# Mutating a minibinder against a Flavobacteriales carboxypeptidase regulatory-like domain

A loop glutamine, met by three aromatic side chains of the starting minibinder, marks the site on the target, a carboxypeptidase regulatory-like domain-containing protein from Flavobacteriales. Every structure and effect here is predicted, and none is measured.

Target sequence: MPMRFSCFLGLLLLALTSCYKSKPTSLRVEVKTISGSAVSGASVKVKGVPPDNTGNNLLLIDYEEATNGDGIAFFNLDGVYQPGQSGVAIVEVKALKTGLAAEEIVELKEEIDNRVELVLQ

Starting binder, 84 residues: QDDNYYVFWYSYKEDGKHYIAINLYRPGEKEPFLQGFFDKDDNFYLKENGKLVLVKNPKDKTYKRFEKIMKKYPKVVKILRKYL

Modelled complex:
Amino acid sequence: MPMRFSCFLGLLLLALTSCYKSKPTSLRVEVKTISGSAVSGASVKVKGVPPDNTGNNLLLIDYEEATNGDGIAFFNLDGVYQPGQSGVAIVEVKALKTGLAAEEIVELKEEIDNRVELVLQ
Amino acid sequence: QDDNYYVFWYSYKEDGKHYIAINLYRPGEKEPFLQGFFDKDDNFYLKENGKLVLVKNPKDKTYKRFEKIMKKYPKVVKILRKYL
């Protein structure tokens, strides 16, 4: 009985350490028209900020997905965070369809399903 | 001339204190070649041996480099200061 109780306590401590896992970080980008209709087949790009004149030809954060029939583009962004990084990261999200565009600077929160809505104009 | 590099911005928390953190990456590399940290009072820190170390010299080249990055992107800084 005492040996099993001590073994059980040890198992509990191991379970606490081995059960720790980070949740996935994801981003869902909903693309709509100004009238509120979902836009399927829109090109959505997620890039690190700033993407411009600071030598960003080869970005670590450079994802592209098309919106589905519900107007949603889904991104698995676990790779955005390097080991030891945590907190809120800043990315730029751009959507394009048929000469219309939208863009936003998005605050990515770690270990949640992030959401943003873009209205093409 | 400045090298080509990617800038990654994030909020960072250590020992109950918050920072604006900036990683600089060379193209194609997964590890940053520099990491810089600013607290709410604009003190600048580098990470050495896993710990944040205050950079006291205002003429430090790395400090000036990160200060220029901070000044170039005021919208990003404004967003991240909400977490300080």
């Amino acid at each position: 009985m005492p040996m099993r109780f001590s073994c059980f306590l040890g198992l509990l401590l191991l379970a606490l350490t081995s059960c720790y896992k980070s949740k996935p970080t994801s981003l869902r980008v909903e693309v709509k028209t100004i009238s509120g209709s979902a836009v399927s087949g829109a090109s959505v790009k997620v890039k690190g900020v700033p993407p411009d004149n600071t030598g960003n030809n080869l970005l670590l954060i450079d994802y592209e997905e098309a919106t589905n029939g519900d107007g949603i583009a889904f991104f698995n962004l676990d790779g955005v965070y390097q080991p030891g990084q945590s907190g809120v990261a800043i990315v730029e999200v751009k959507a394009l369809k048929t000469g219309l565009a939208a863009e936003e600077i998005v605050e990515l929160k770690e270990e949640i399903d992030n959401r943003v809505e873009l209205v093409l104009q | 001339q400045d090298d080509n590099y990617y800038v990654f911005w994030y909020s960072y928390k250590e020992d109950g204190k918050h920072y604006i953190a900036i990683n600089l990456y060379r193209p194609g590399e997964k590890e940053p070649f520099l990491q810089g940290f600013f607290d709410k009072d604009d003190n600048f820190y580098l990470k050495e041996n896993g710990k944040l170390v205050l950079v006291k010299n205002p003429k430090d080249k790395t400090y000036k480099r990160f200060e220029k990055i901070m000044k170039k992107y005021p919208k990003v800084v404004k967003i991240l200061r909400k977490y300080l």

That glutamine is target Q85. Nearby, the binder's first strand pairs with target V88 and I90, while its second helix covers target V49, I90, I105 and E107. Each design is compared with the reference, the best so far, which is initially the starting binder. All mutations are in the binder.

## K30Q

Loop residue K30 only grazes target Q82. The swap is predicted to be harmless. Glutamine keeps the same faint contact, so the charge probably matters little.

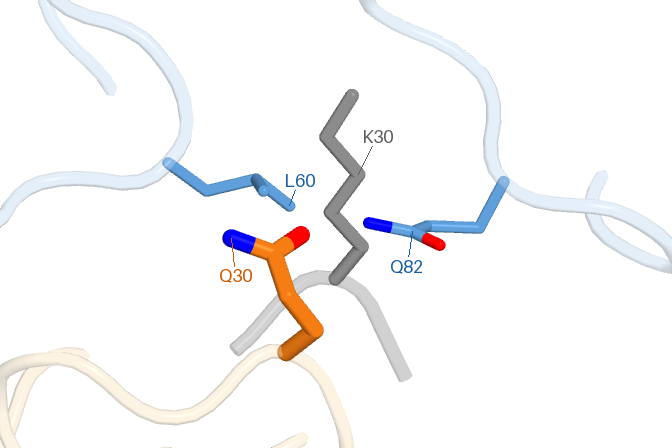
K30Q near target L60 and Q82, with the old side chain gray, the new one orange and target residues blue. The close-ups each come from a single predicted structure, whose polar contacts are dashed; a bond that most other predictions lack is treated as absent in the text.

## E48K/K64E

E48 in the fourth strand and K64 in the first helix have no lasting target contact. Reversing both charges leaves predicted binding unchanged. Neither replacement engages the target, and the reference stays.

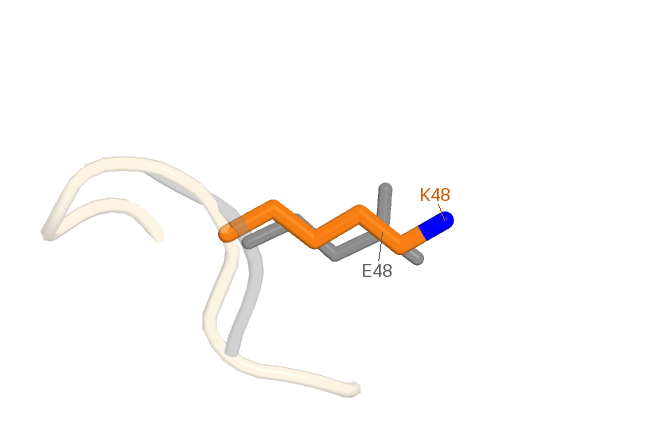
E48K, with no target residue close enough to draw.

## S11A/L80K

S11 in the first strand hydrogen-bonds to the backbone of target V88, and L80 in the second helix rests on target I90. The pair is predicted to weaken binding. No reliable pose emerges. A charge against isoleucine may be costly, but this design cannot separate the mutations.

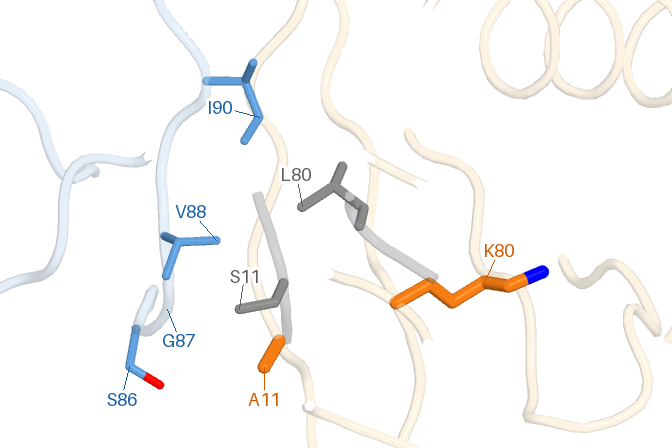
S11A/L80K beside target S86, G87, V88 and I90.

## Y83R

Y83, in the second helix, lies against target V88 and hydrogen-bonds to target E107. Arginine is predicted to destabilize the complex. The pose is uncertain. Although arginine could pair with glutamate, it presumably covers valine less well than a ring does.

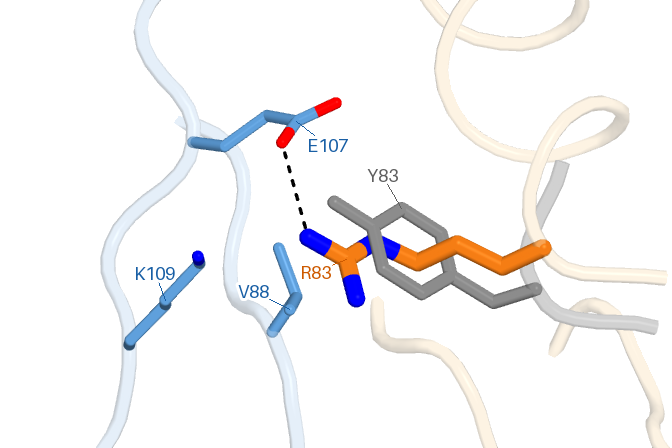
Y83R with target V88, E107 and K109.

## F8M/I79H

F8 in the first strand nestles among target I61, V80, Q85 and A89, while helix residue I79 touches target I105 and E107. The modelled interface deteriorates. With no dependable pose, either the lost ring or the more polar histidine could be responsible.

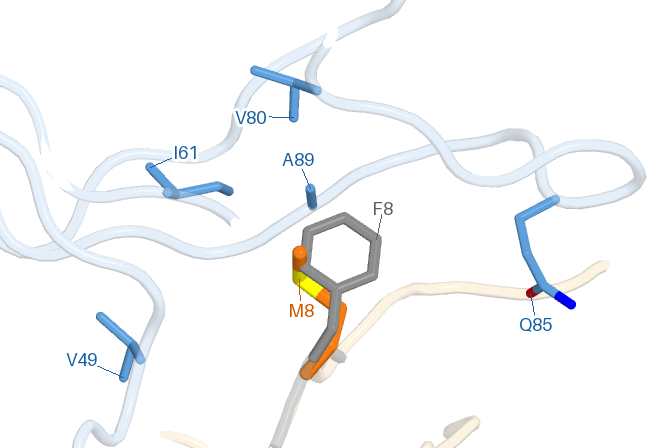
F8M with target V49, I61, V80, Q85 and A89.

## N4G/I20L

Loop residue N4 brushes target N57, and I20 in the second strand makes no steady target contact. Predicted binding holds level. Glycine skims target T54 and N56, and leucine stays uninvolved. Binder Y25 loses its hydrogen bond to target Q85 at no evident net cost.

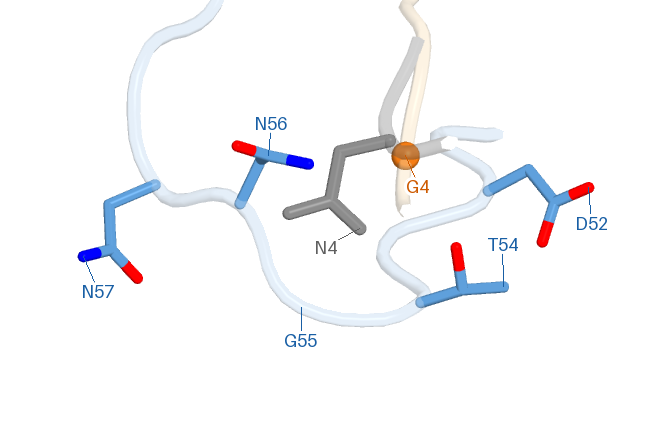
N4G near target D52, T54, G55, N56 and N57.

## S11L

Leucine replaces the small serine that pairs with target V88. This is predicted to be harmful. The binder has no well-defined placement, perhaps because a bulky side chain crowds the paired backbones.

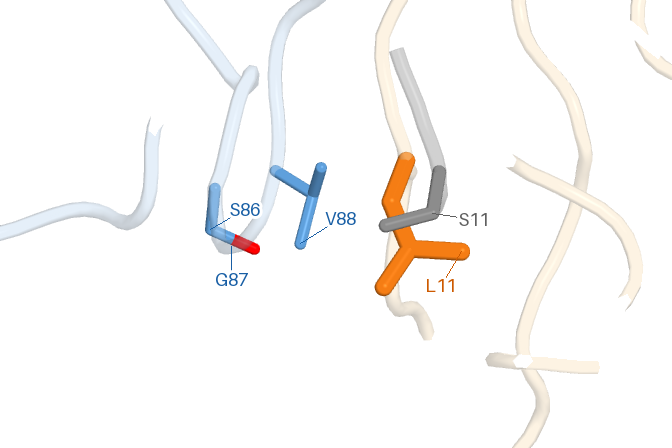
S11L beside target S86, G87 and V88.

## Y10E/L80R

Y10 in the first strand leans on target Q85, and L80 on target I90. Together the mutations are predicted to diminish binding. The pose is unresolved. Each trades a packing side chain for a charged one, so either may contribute.

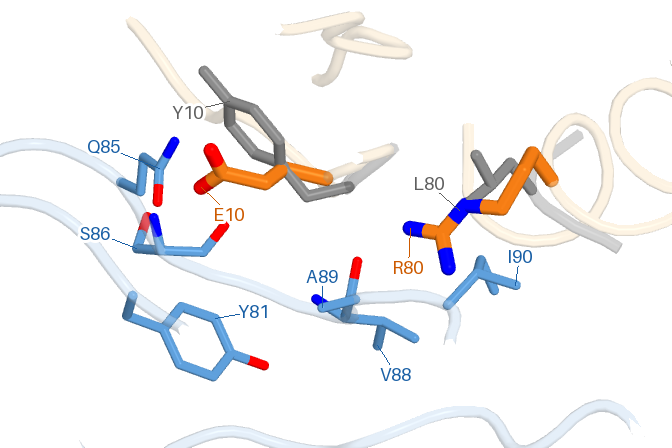
Y10E/L80R laid onto the earlier design's pose, with target Y81, Q85, S86, V88, A89 and I90.

## W9M/Y83W

W9 in the first strand hydrogen-bonds to the backbone of target V49, and both pairs with and packs against target I90. Y83 bridges target V88 and E107. The modelled interface deteriorates with these replacements, and no trustworthy pose remains. Methionine lacks the indole NH and tryptophan lacks the tyrosine hydroxyl, so either loss might matter.

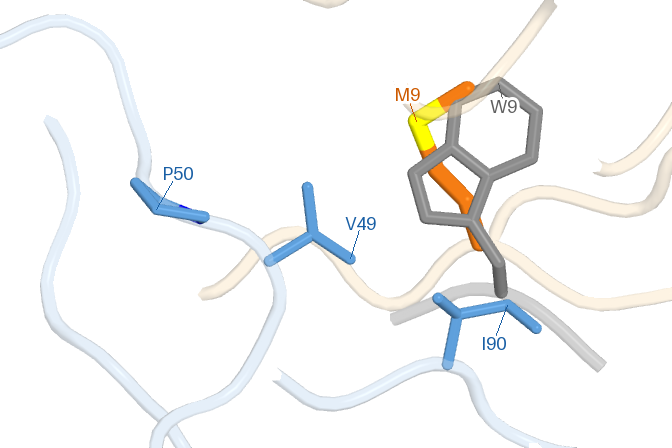
W9M with target V49, P50 and I90.

## Y10F/Y73W

Y10 contacts target Q85, and loop residue Y73 sits on target P50. The combination is predicted to be harmless. F10 still meets target Q85, suggesting that the hydroxyl is dispensable. W73 spreads over target V49, P50 and P51 and hydrogen-bonds to the P50 backbone, but binder Y25 loses its bond to target Q85. The added contacts bring no net gain, and the reference stays.

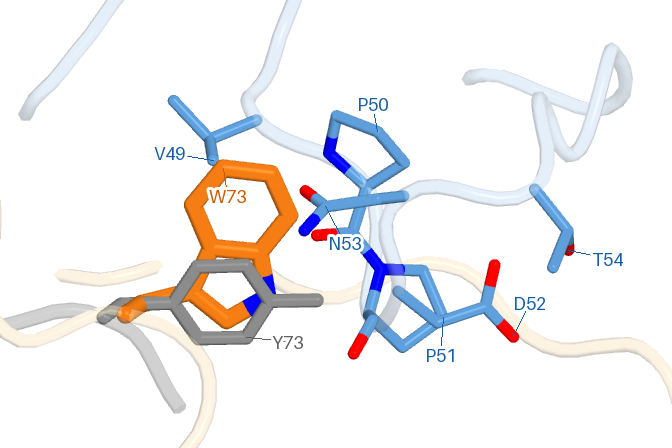
Y73W along target V49, P50, P51, D52, N53 and T54.

## L80T

Threonine alone replaces the leucine on target I90. The mutation is predicted to weaken binding. The pose is again unreliable. Like lysine and arginine, threonine is more polar than leucine, which suggests that this spot needs substantial hydrophobic cover.

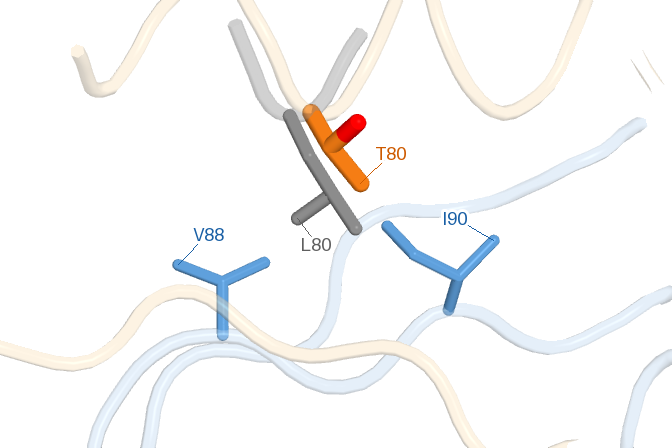
L80T facing target V88 and I90.

## W9F

Phenylalanine takes over from the tryptophan touching target V49 and I90. The change is predicted to destabilize the complex. No convincing pose is found. Phenylalanine and methionine are both smaller and lack a side-chain hydrogen-bond donor, so the indole's size, its NH or both probably count.

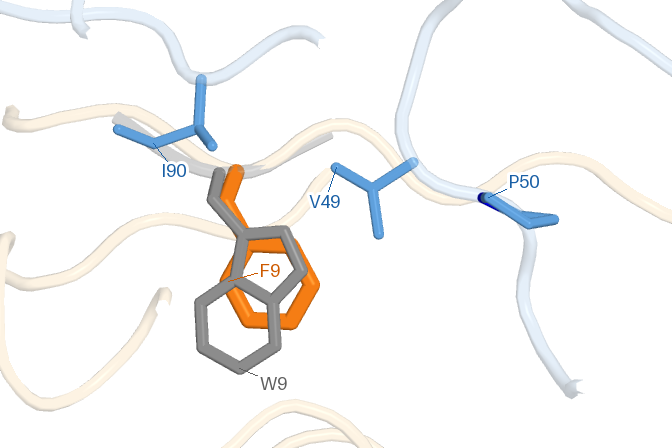
W9F with target V49, P50 and I90.

## S11A

Alanine now replaces the serine beside target V88 on its own. Predicted binding is about the same, though the pose is too uncertain to assign contacts. Given the leucine result, small size may matter more than the hydroxyl. This also points to L80K as the likelier cause of the loss in S11A/L80K.

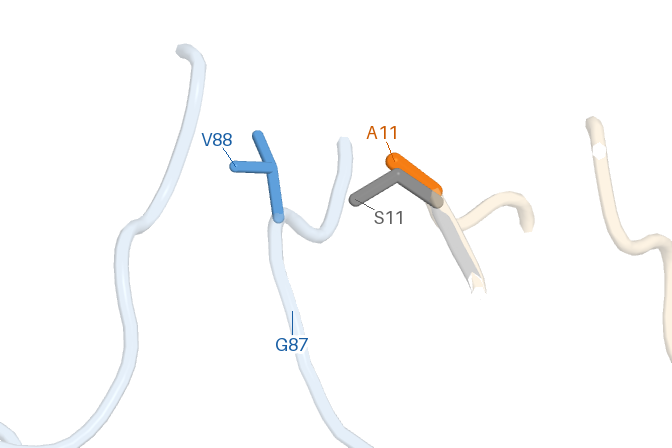
S11A beside target G87 and V88.

## N23D/K64E

N23 in the second strand makes only glancing contact with target Q85, and K64 has no steady target partner. The pair is predicted to strengthen binding greatly. D23 hydrogen-bonds to target Q85, E64 remains uninvolved, and binder Y6 loses contact with target L59.

A carboxylate is a good acceptor for a glutamine's amide NH. Since K64E made no apparent difference alongside E48K, N23D is the likelier source of the gain, although it is not tried alone. Both mutations are carried forward in the new reference.

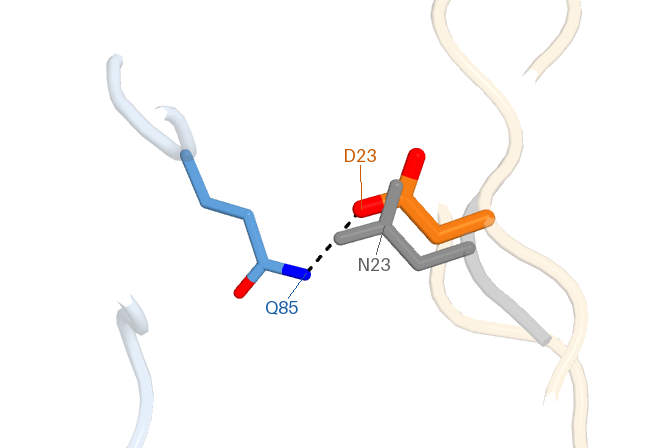
N23D with target Q85.

## F8E

On the new reference, glutamate replaces the ring that began among target I61, V80, Q85 and A89. This is predicted to diminish binding sharply. No credible pose survives. The mostly nonpolar pocket probably needs a ring's bulk and accommodates charge poorly, which also fits F8M/I79H.

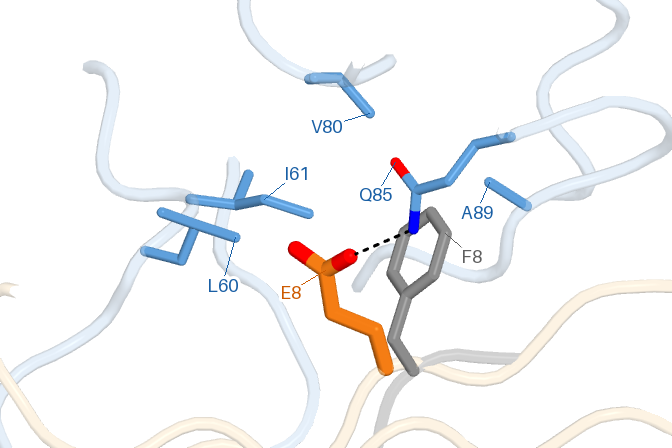
F8E with target L60, I61, V80, Q85 and A89.

## Y63K

Y63 in the first helix has no persistent target contact. With lysine there, the modelled interface improves. K63 does not engage the target either, but binder Y6 gains packing and a hydrogen bond with target D52. The contacts do not explain how this indirect effect arises. The mutation is kept.

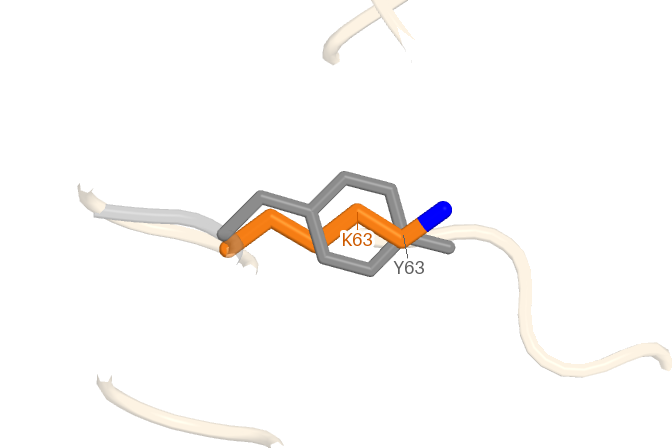
Y63K, with no target residue close enough to draw.

## The final design: N23D/Y63K/K64E

The best design has a confidently modelled interface and is predicted to bind far more strongly than the starting binder.

Final sequence: QDDNYYVFWYSYKEDGKHYIAIDLYRPGEKEPFLQGFFDKDDNFYLKENGKLVLVKNPKDKTKERFEKIMKKYPKVVKILRKYL

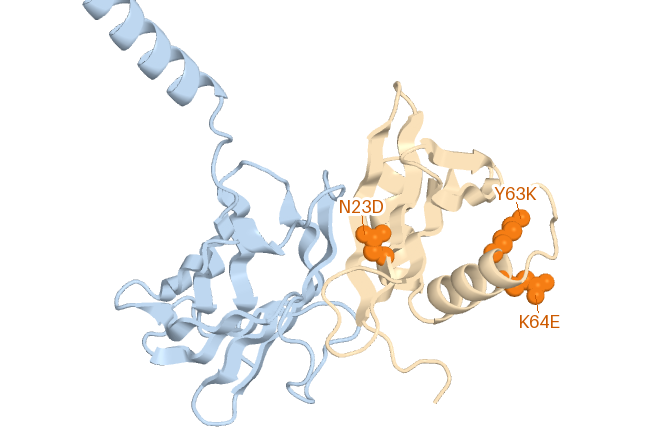
The final complex, with the target pale blue, the binder pale orange and the side chains that differ from the start as orange spheres.

## What the target wants

The predictions favor a binder strand paired with target V88 and I90. It carries phenylalanine at position 8 for the pocket around target I61, V80 and A89, tryptophan at 9 to reach the target V49 backbone, and a small residue at 11. Around target Q85, they favor a ring at binder position 10 and an acceptor such as aspartate at 23, with Y25 adding another hydrogen bond.

On the second helix, they favor keeping L80 against target I90 and Y83 across target V88 and E107. Binder V76 and I79 extend the hydrophobic cover, and K82 forms a salt bridge with target E107, though none of these three is tested alone. K63 and E64 accompany predicted gains without steady target contacts.

The changes to avoid, according to the models, are charge at binder position 8, polar residues at 80, smaller substitutes for W9, bulk at 11 and arginine in place of Y83.